# A minibinder against a bacterial XRE family transcriptional regulator

The starting design was a 93-residue minibinder that laid two helices against its target, a bacterial transcriptional regulator of the XRE family. The target sequence used here may be one domain of that protein.

Target: MGDLPGKGHDDERQGKIPARPMRNRLKVLRAERDWSQQDLADRLEVSRQSVNAIETGKYDPSLPLAFRIADLFDMAIEEIFLRGE

Starting design: SRSARAELQEAWRRFQRLLRRLANSSGDEATQSALMSAFQLLLSMRQEGPGPGDEREFRQLISRFPPEEREEFMSVYRSIRERLRRRRARRAQ

Modelled complex:
Amino acid sequence: MGDLPGKGHDDERQGKIPARPMRNRLKVLRAERDWSQQDLADRLEVSRQSVNAIETGKYDPSLPLAFRIADLFDMAIEEIFLRGE
Amino acid sequence: SRSARAELQEAWRRFQRLLRRLANSSGDEATQSALMSAFQLLLSMRQEGPGPGDEREFRQLISRFPPEEREEFMSVYRSIRERLRRRRARRAQ
Repeated sequence: MGDLPGKGHDDERQGKIPARPMRNRLKVLRAERDWSQQDLADRLEVSRQSVNAIETGKYDPSLPLAFRIADLFDMAIEEIFLRGE
Repeated sequence: SRSARAELQEAWRRFQRLLRRLANSSGDEATQSALMSAFQLLLSMRQEGPGPGDEREFRQLISRFPPEEREEFMSVYRSIRERLRRRRARRAQ
């Protein structure tokens, strides 16, 4: 499956098109521990909305948050955050 | 092969230490954005190999970092790039 240039749509607004966020394993990792999004948010000291946005690929976390996530799960950051397609 | 893989992992761990150190010491949004972009660039290089323009892009990303940080980031960038080029050459044989 190649990377499709769907971003070639002719939208004259030319506003910033968000970079494609990295894929991540947060949903799987929290589900393995029987944690809700709120449970994960509490442990990371962020909002549930932030957890949801990261999990669904709306936004990447900041690097400090990404490292806190890696520390929380005791995994290397590149094992959790993967290059998007 | 084992030594080459270990050397790449060590360079990658050094890169992550630099990222972590500067990310945790800087509150500047532009620096945080540049750090994330630098991470994504090297992750892409590691997964897909170095591409043309990667060094120029990396230099632009780190240009706002403190001078001593820039030198450390460039040192680790070059180390990772060299390891990846050697890996590619071995796989082509």

On binder helix 1, W12, Q16, L19, R20 and A23 faced a surface formed by target L63, P64, F67, D71, I77 and E78. On helix 2, M36, F39, Q40 and L43 gathered around target M22, while binder S44 and Q47 touched target R83 and binder R46 paired with target E78.

All structures and effects described here were computed, and none has been confirmed by experiment. Each trial was compared with the baseline, meaning the best design up to that point.

## 1. R20->K

R20->K, on binder helix 1, was predicted to diminish binding. Arginine had rested against target F67 and formed a salt bridge with target D71. Lysine kept the F67 contact but lost the bridge, suggesting that positive charge was not enough without arginine's reach and geometry.

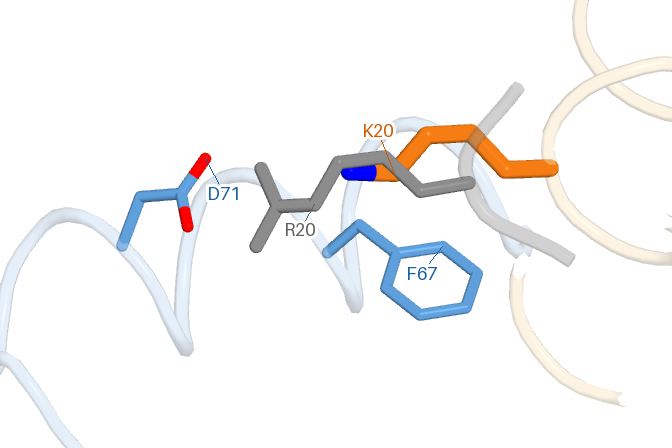
Binder R20->K beside target F67 and D71, with the old side chain gray, the new one orange and target residues blue. Dashes in these pictures mark polar contacts in a single prediction; the discussion ignores those that don't recur across predictions.

## 2. A23->L

With A23->L on helix 1, the design was less likely to bind, by the model. Alanine had sat against target P64, and the leucine variant could not be placed reliably. A larger side chain may not fit where the two helices approach.

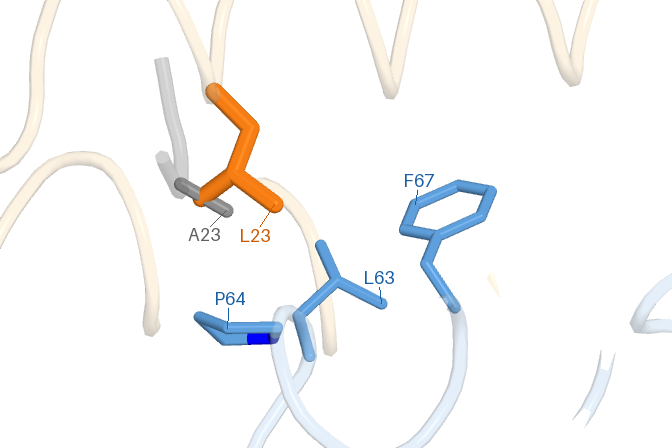
Binder A23->L with target L63, P64 and F67.

## 3. A23->I

A23->I diminished predicted binding. Alanine's contact with target P64 gave way to an uncertain pose. Isoleucine branches close to the backbone, which could both crowd the target and suit the binder's helix less well.

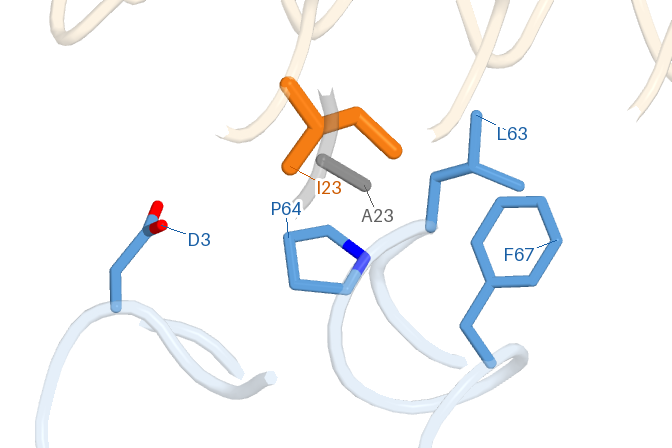
Binder A23->I shown with target D3, L63, P64 and F67.

## 4. Q47->H

Q47->H, on binder helix 2, left predicted binding about the same and was not kept. Histidine lay against target R83 as glutamine had, while binder S44 lost its contact with that residue. The two polar side chains appeared roughly interchangeable here.

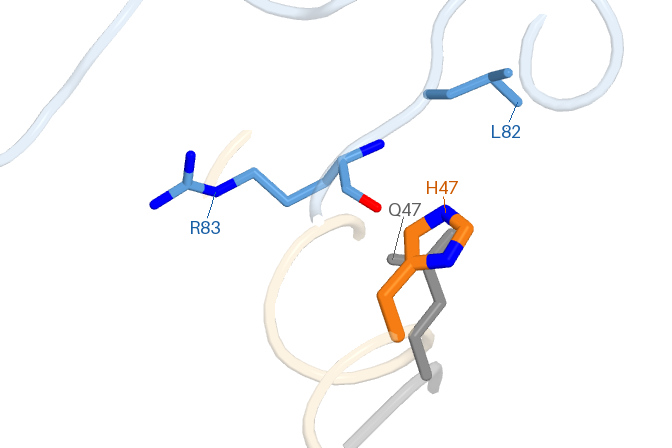
Binder Q47->H near target L82 and R83.

## 5. R20->F

By the model, R20->F made binding less likely. Arginine had engaged both target F67 and D71, whereas the variant had no dependable pose. Phenylalanine might in principle pair with the F67 ring, but it has no charge to offer D71.

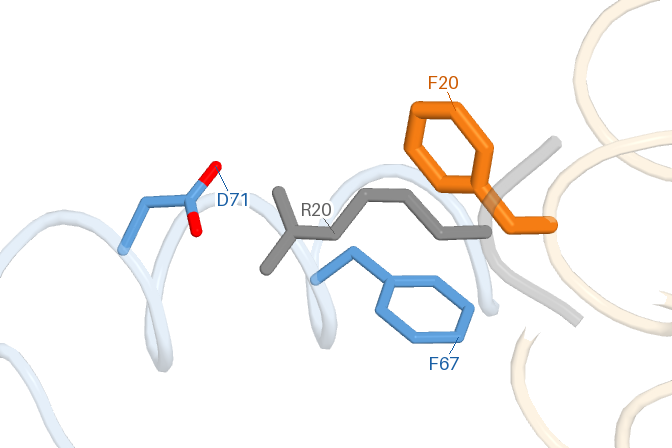
Binder R20->F with target F67 and D71.

## 6. M36->Y

The helix 2 change M36->Y was predicted to diminish binding. Methionine had nestled among target M22, S62 and L63, and with tyrosine the binder's placement became uncertain. A rigid ring may fit poorly where a flexible chain could adapt.

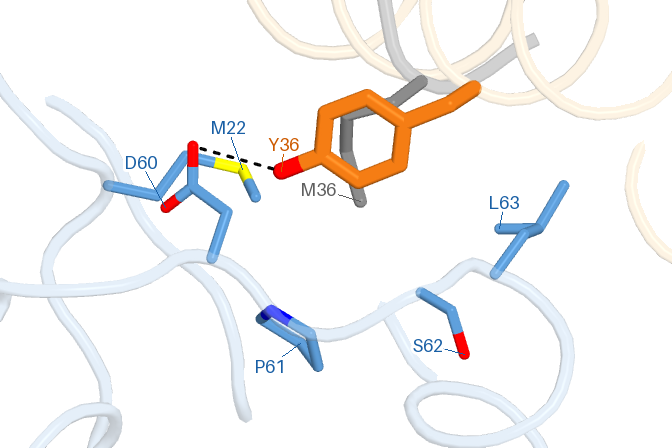
Binder M36->Y with target M22 and the stretch from D60 to L63.

## 7. R20->Y

R20->Y left the design less likely to bind, by the model. No reliable arrangement emerged to compare with arginine's contacts at target F67 and D71. Tyrosine's hydroxyl can form hydrogen bonds, but it probably could not stand in for the salt bridge.

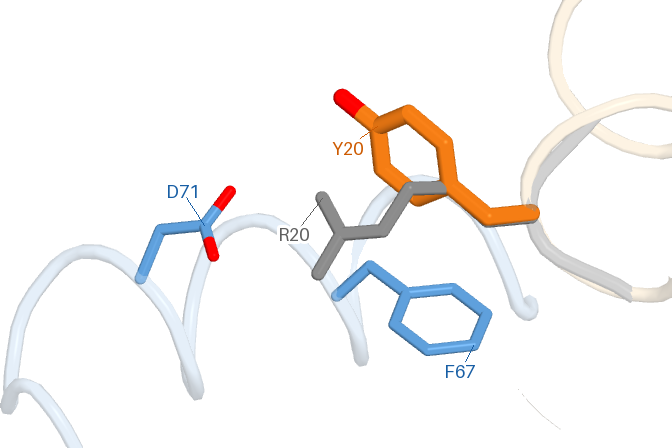
Binder R20->Y laid onto the earlier design's pose, with target F67 and D71.

## 8. S44->D

Predicted binding was essentially unchanged by S44->D on helix 2, so serine stayed. Aspartate kept serine's contact with target R83 and added salt bridges to it and to the target's R20, while binder Q40 stopped touching target M22. That loss, or the cost of drawing charged groups out of water, may have offset the new bridges.

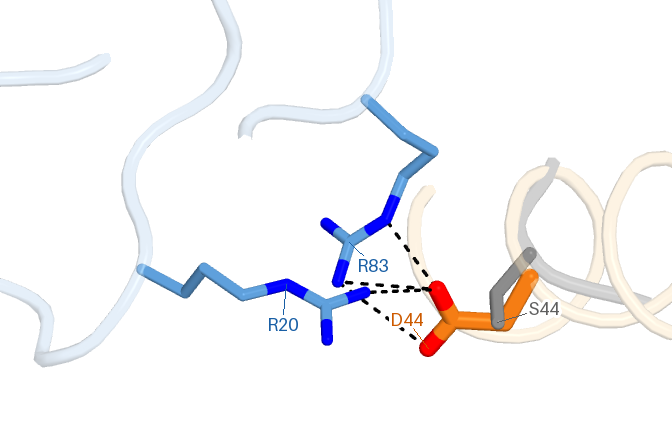
Binder S44->D with the target's R20 and R83.

## 9. A23->M

A23->M was predicted to diminish binding greatly. Where alanine had fitted against target P64, methionine yielded no trustworthy pose. Even a flexible, unbranched replacement fared badly, so size seemed the likeliest problem shared with leucine and isoleucine.

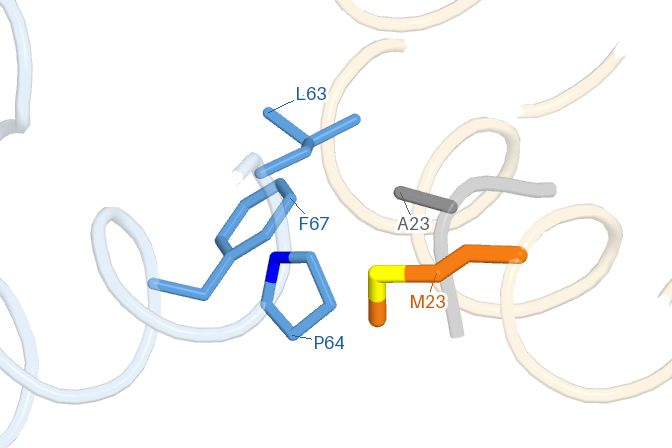
Binder A23->M alongside target L63, P64 and F67.

## 10. W12->H

The model rated the design with W12->H, on helix 1, less likely to bind. Tryptophan had lain against target E78 and hydrogen-bonded to it, while the variant's position was unresolved. Histidine can also donate a hydrogen bond, but its smaller ring may lack the necessary reach and surface.

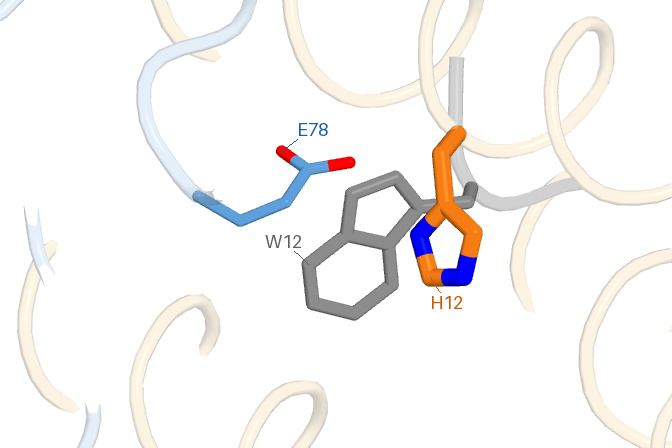
Binder W12->H with target E78.

## 11. L43->V

L43->V, on helix 2, diminished modelled binding. Leucine had touched target M22 and L82, and the valine variant could not be positioned with confidence. Valine is shorter and less favorable in a helix, and either property could have contributed.

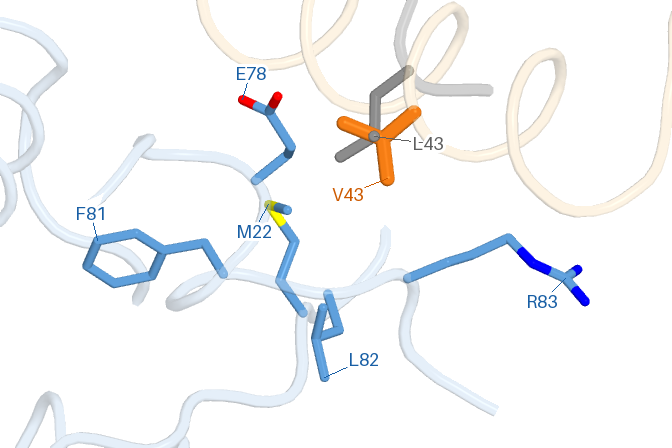
Binder L43->V with target M22, E78, F81, L82 and R83.

## 12. M36->A

M36->A made the design far less likely to bind, by the model. It removed most of the side chain that had met target M22, S62 and L63, and the pose became uncertain. Together with the tyrosine result, this suggested a site needing nonpolar bulk of a suitable shape.

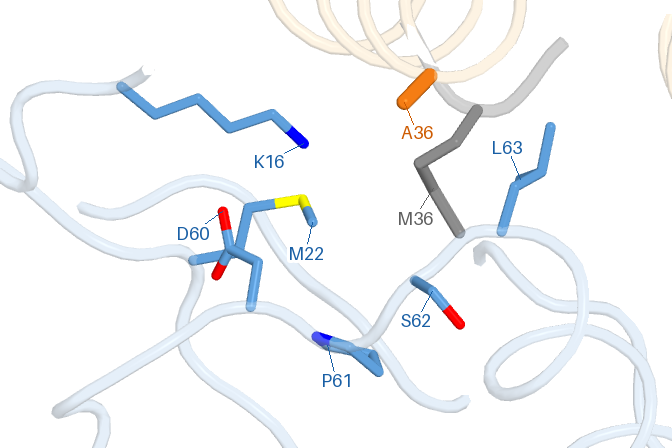
Binder M36->A with target K16, M22 and D60 through L63.

## 13. R20->W

Binding was predicted to diminish with R20->W. Arginine's contacts with target F67 and D71 were replaced by an arrangement too uncertain to interpret. Like the other aromatic residues tried here, tryptophan cannot form a salt bridge, a plausible common cause.

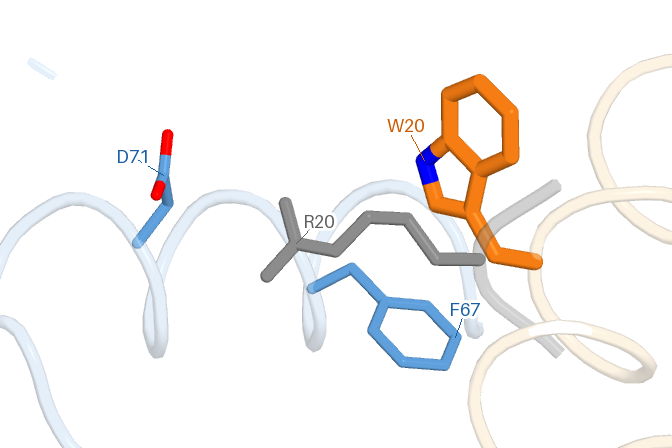
Binder R20->W beside target F67 and D71.

## 14. Q16->I

Q16->I, on helix 1, was predicted to boost binding greatly and became the baseline. Glutamine had touched target F67 and I77 and hydrogen-bonded to target E78. Isoleucine gave up that bond and kept the contacts with F67 and I77. Matching this hydrophobic patch with a nonpolar side chain was probably worth more than the bond, especially as binder W12 and R46 still engaged target E78.

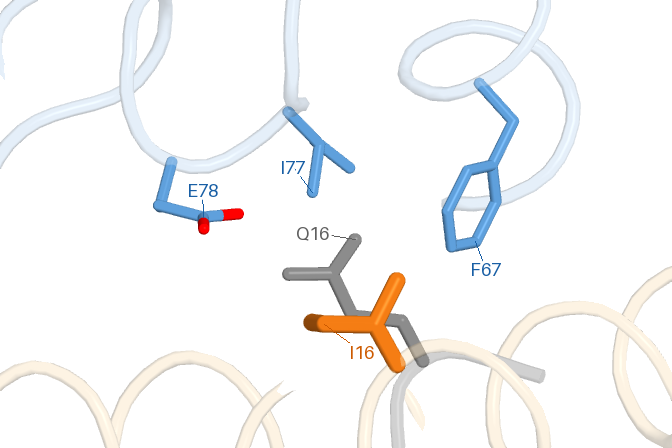
Binder Q16->I with target F67, I77 and E78.

## 15. Q47->A

Adding Q47->A made the design more likely to bind, by the model, and it was carried forward with Q16->I. Glutamine had leaned on target R83, which alanine only grazed. The contacts did not explain the gain, though alanine's strong preference for helices may have steadied binder helix 2.

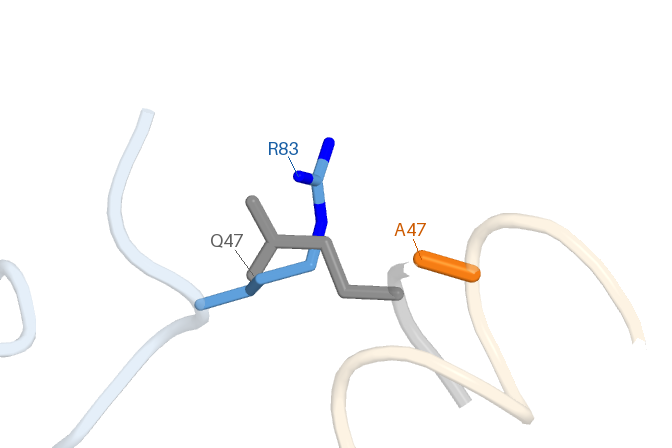
Binder Q47->A near target R83.

## 16. Q40->R

Q40->R, on helix 2, made no clear difference to predicted binding and was not retained. Glutamine had touched target M22 and hydrogen-bonded to target D60. Arginine kept the M22 contact, formed a salt bridge with D60 and added a hydrogen bond to the backbone of the target's R20. The cost of fixing a long, charged side chain in place may have cancelled these additions.

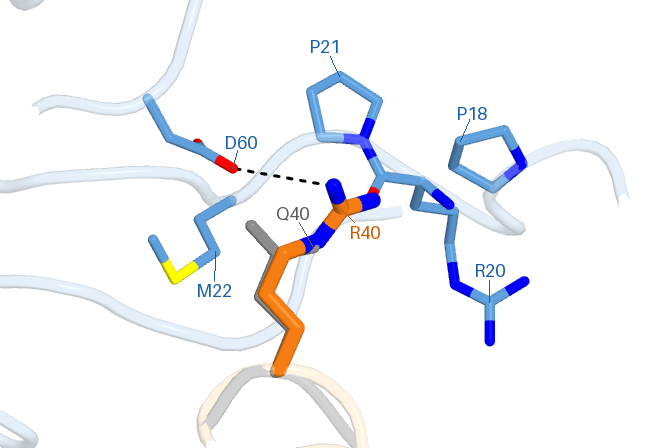
Binder Q40->R with target P18, R20, P21, M22 and D60, the old binder laid onto the new pose.

## 17. F39->A

Predicted binding diminished sharply with F39->A on helix 2. In the baseline, the ring had spanned target M22, I77 and E78, and without it no dependable pose was found. Alanine probably left a gap in the middle of the interface.

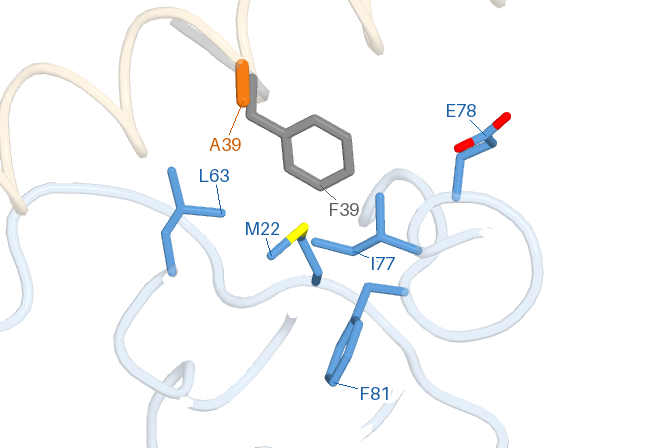
Binder F39->A laid onto the earlier design's pose, with target M22, L63, I77, E78 and F81.

## 18. R20->F

On the baseline carrying Q16->I + Q47->A, R20->F made binding far less likely, by the model. Phenylalanine kept arginine's contact with target F67 but lost the salt bridge to target D71, while binder R46 gained packing against target E78. As with lysine, contact with F67 alone appeared insufficient, and arginine stayed.

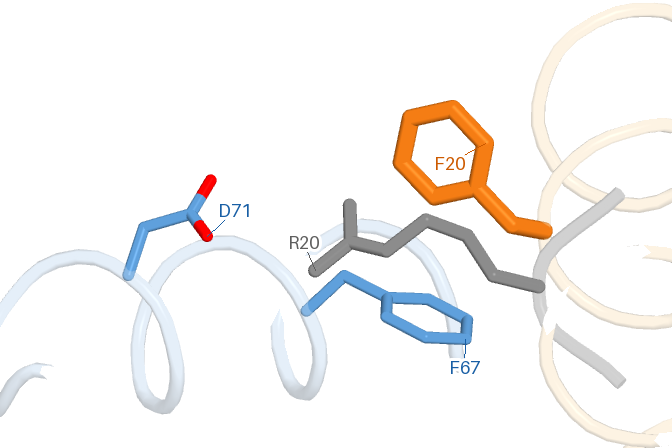
Binder R20->F alongside target F67 and D71.

## The final design

The best design carried Q16->I + Q47->A and was far more likely to bind than the start, by the model.

Final design: SRSARAELQEAWRRFIRLLRRLANSSGDEATQSALMSAFQLLLSMRAEGPGPGDEREFRQLISRFPPEEREEFMSVYRSIRERLRRRRARRAQ

Its interface was predicted with confidence and retained most of the original contacts. Binder Q32 now touched target P64 and binder E48 formed a salt bridge with target R83, while binder L43 was no longer among the main contacts.

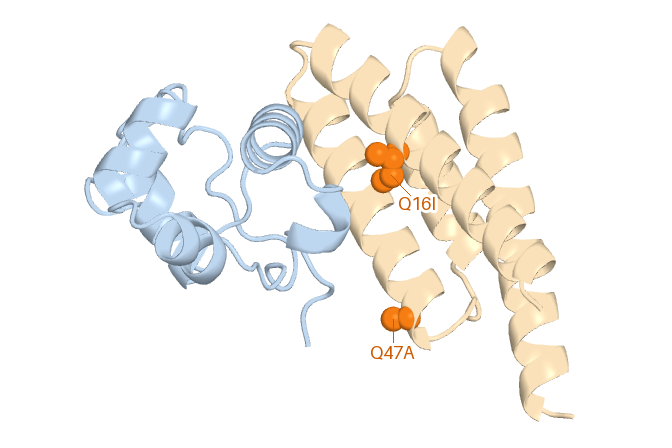
The whole final complex, with the target pale blue, the binder pale orange and the side chains that differ from the start as orange spheres.

## What this target wants from a binder

The predictions favored a hydrophobic center: isoleucine at binder position 16 against target F67 and I77, methionine at 36 against target M22 and L63, and phenylalanine at 39 across target M22 and I77. Around it, they favored arginine at binder position 20 to reach target D71, and tryptophan over histidine at 12 to meet target E78. Alanine was preferred at binder position 23, close to target P64, and at 47, near target R83.

The predictions argued against enlarging binder A23, trimming M36 or F39 to alanine, putting tyrosine at 36 or valine at 43, and exchanging binder R20 for lysine or an aromatic residue. New salt bridges from binder positions 40 and 44 to the target's loops brought no clear benefit. The largest predicted gain came from giving up a hydrogen bond and placing a nonpolar side chain against a nonpolar surface.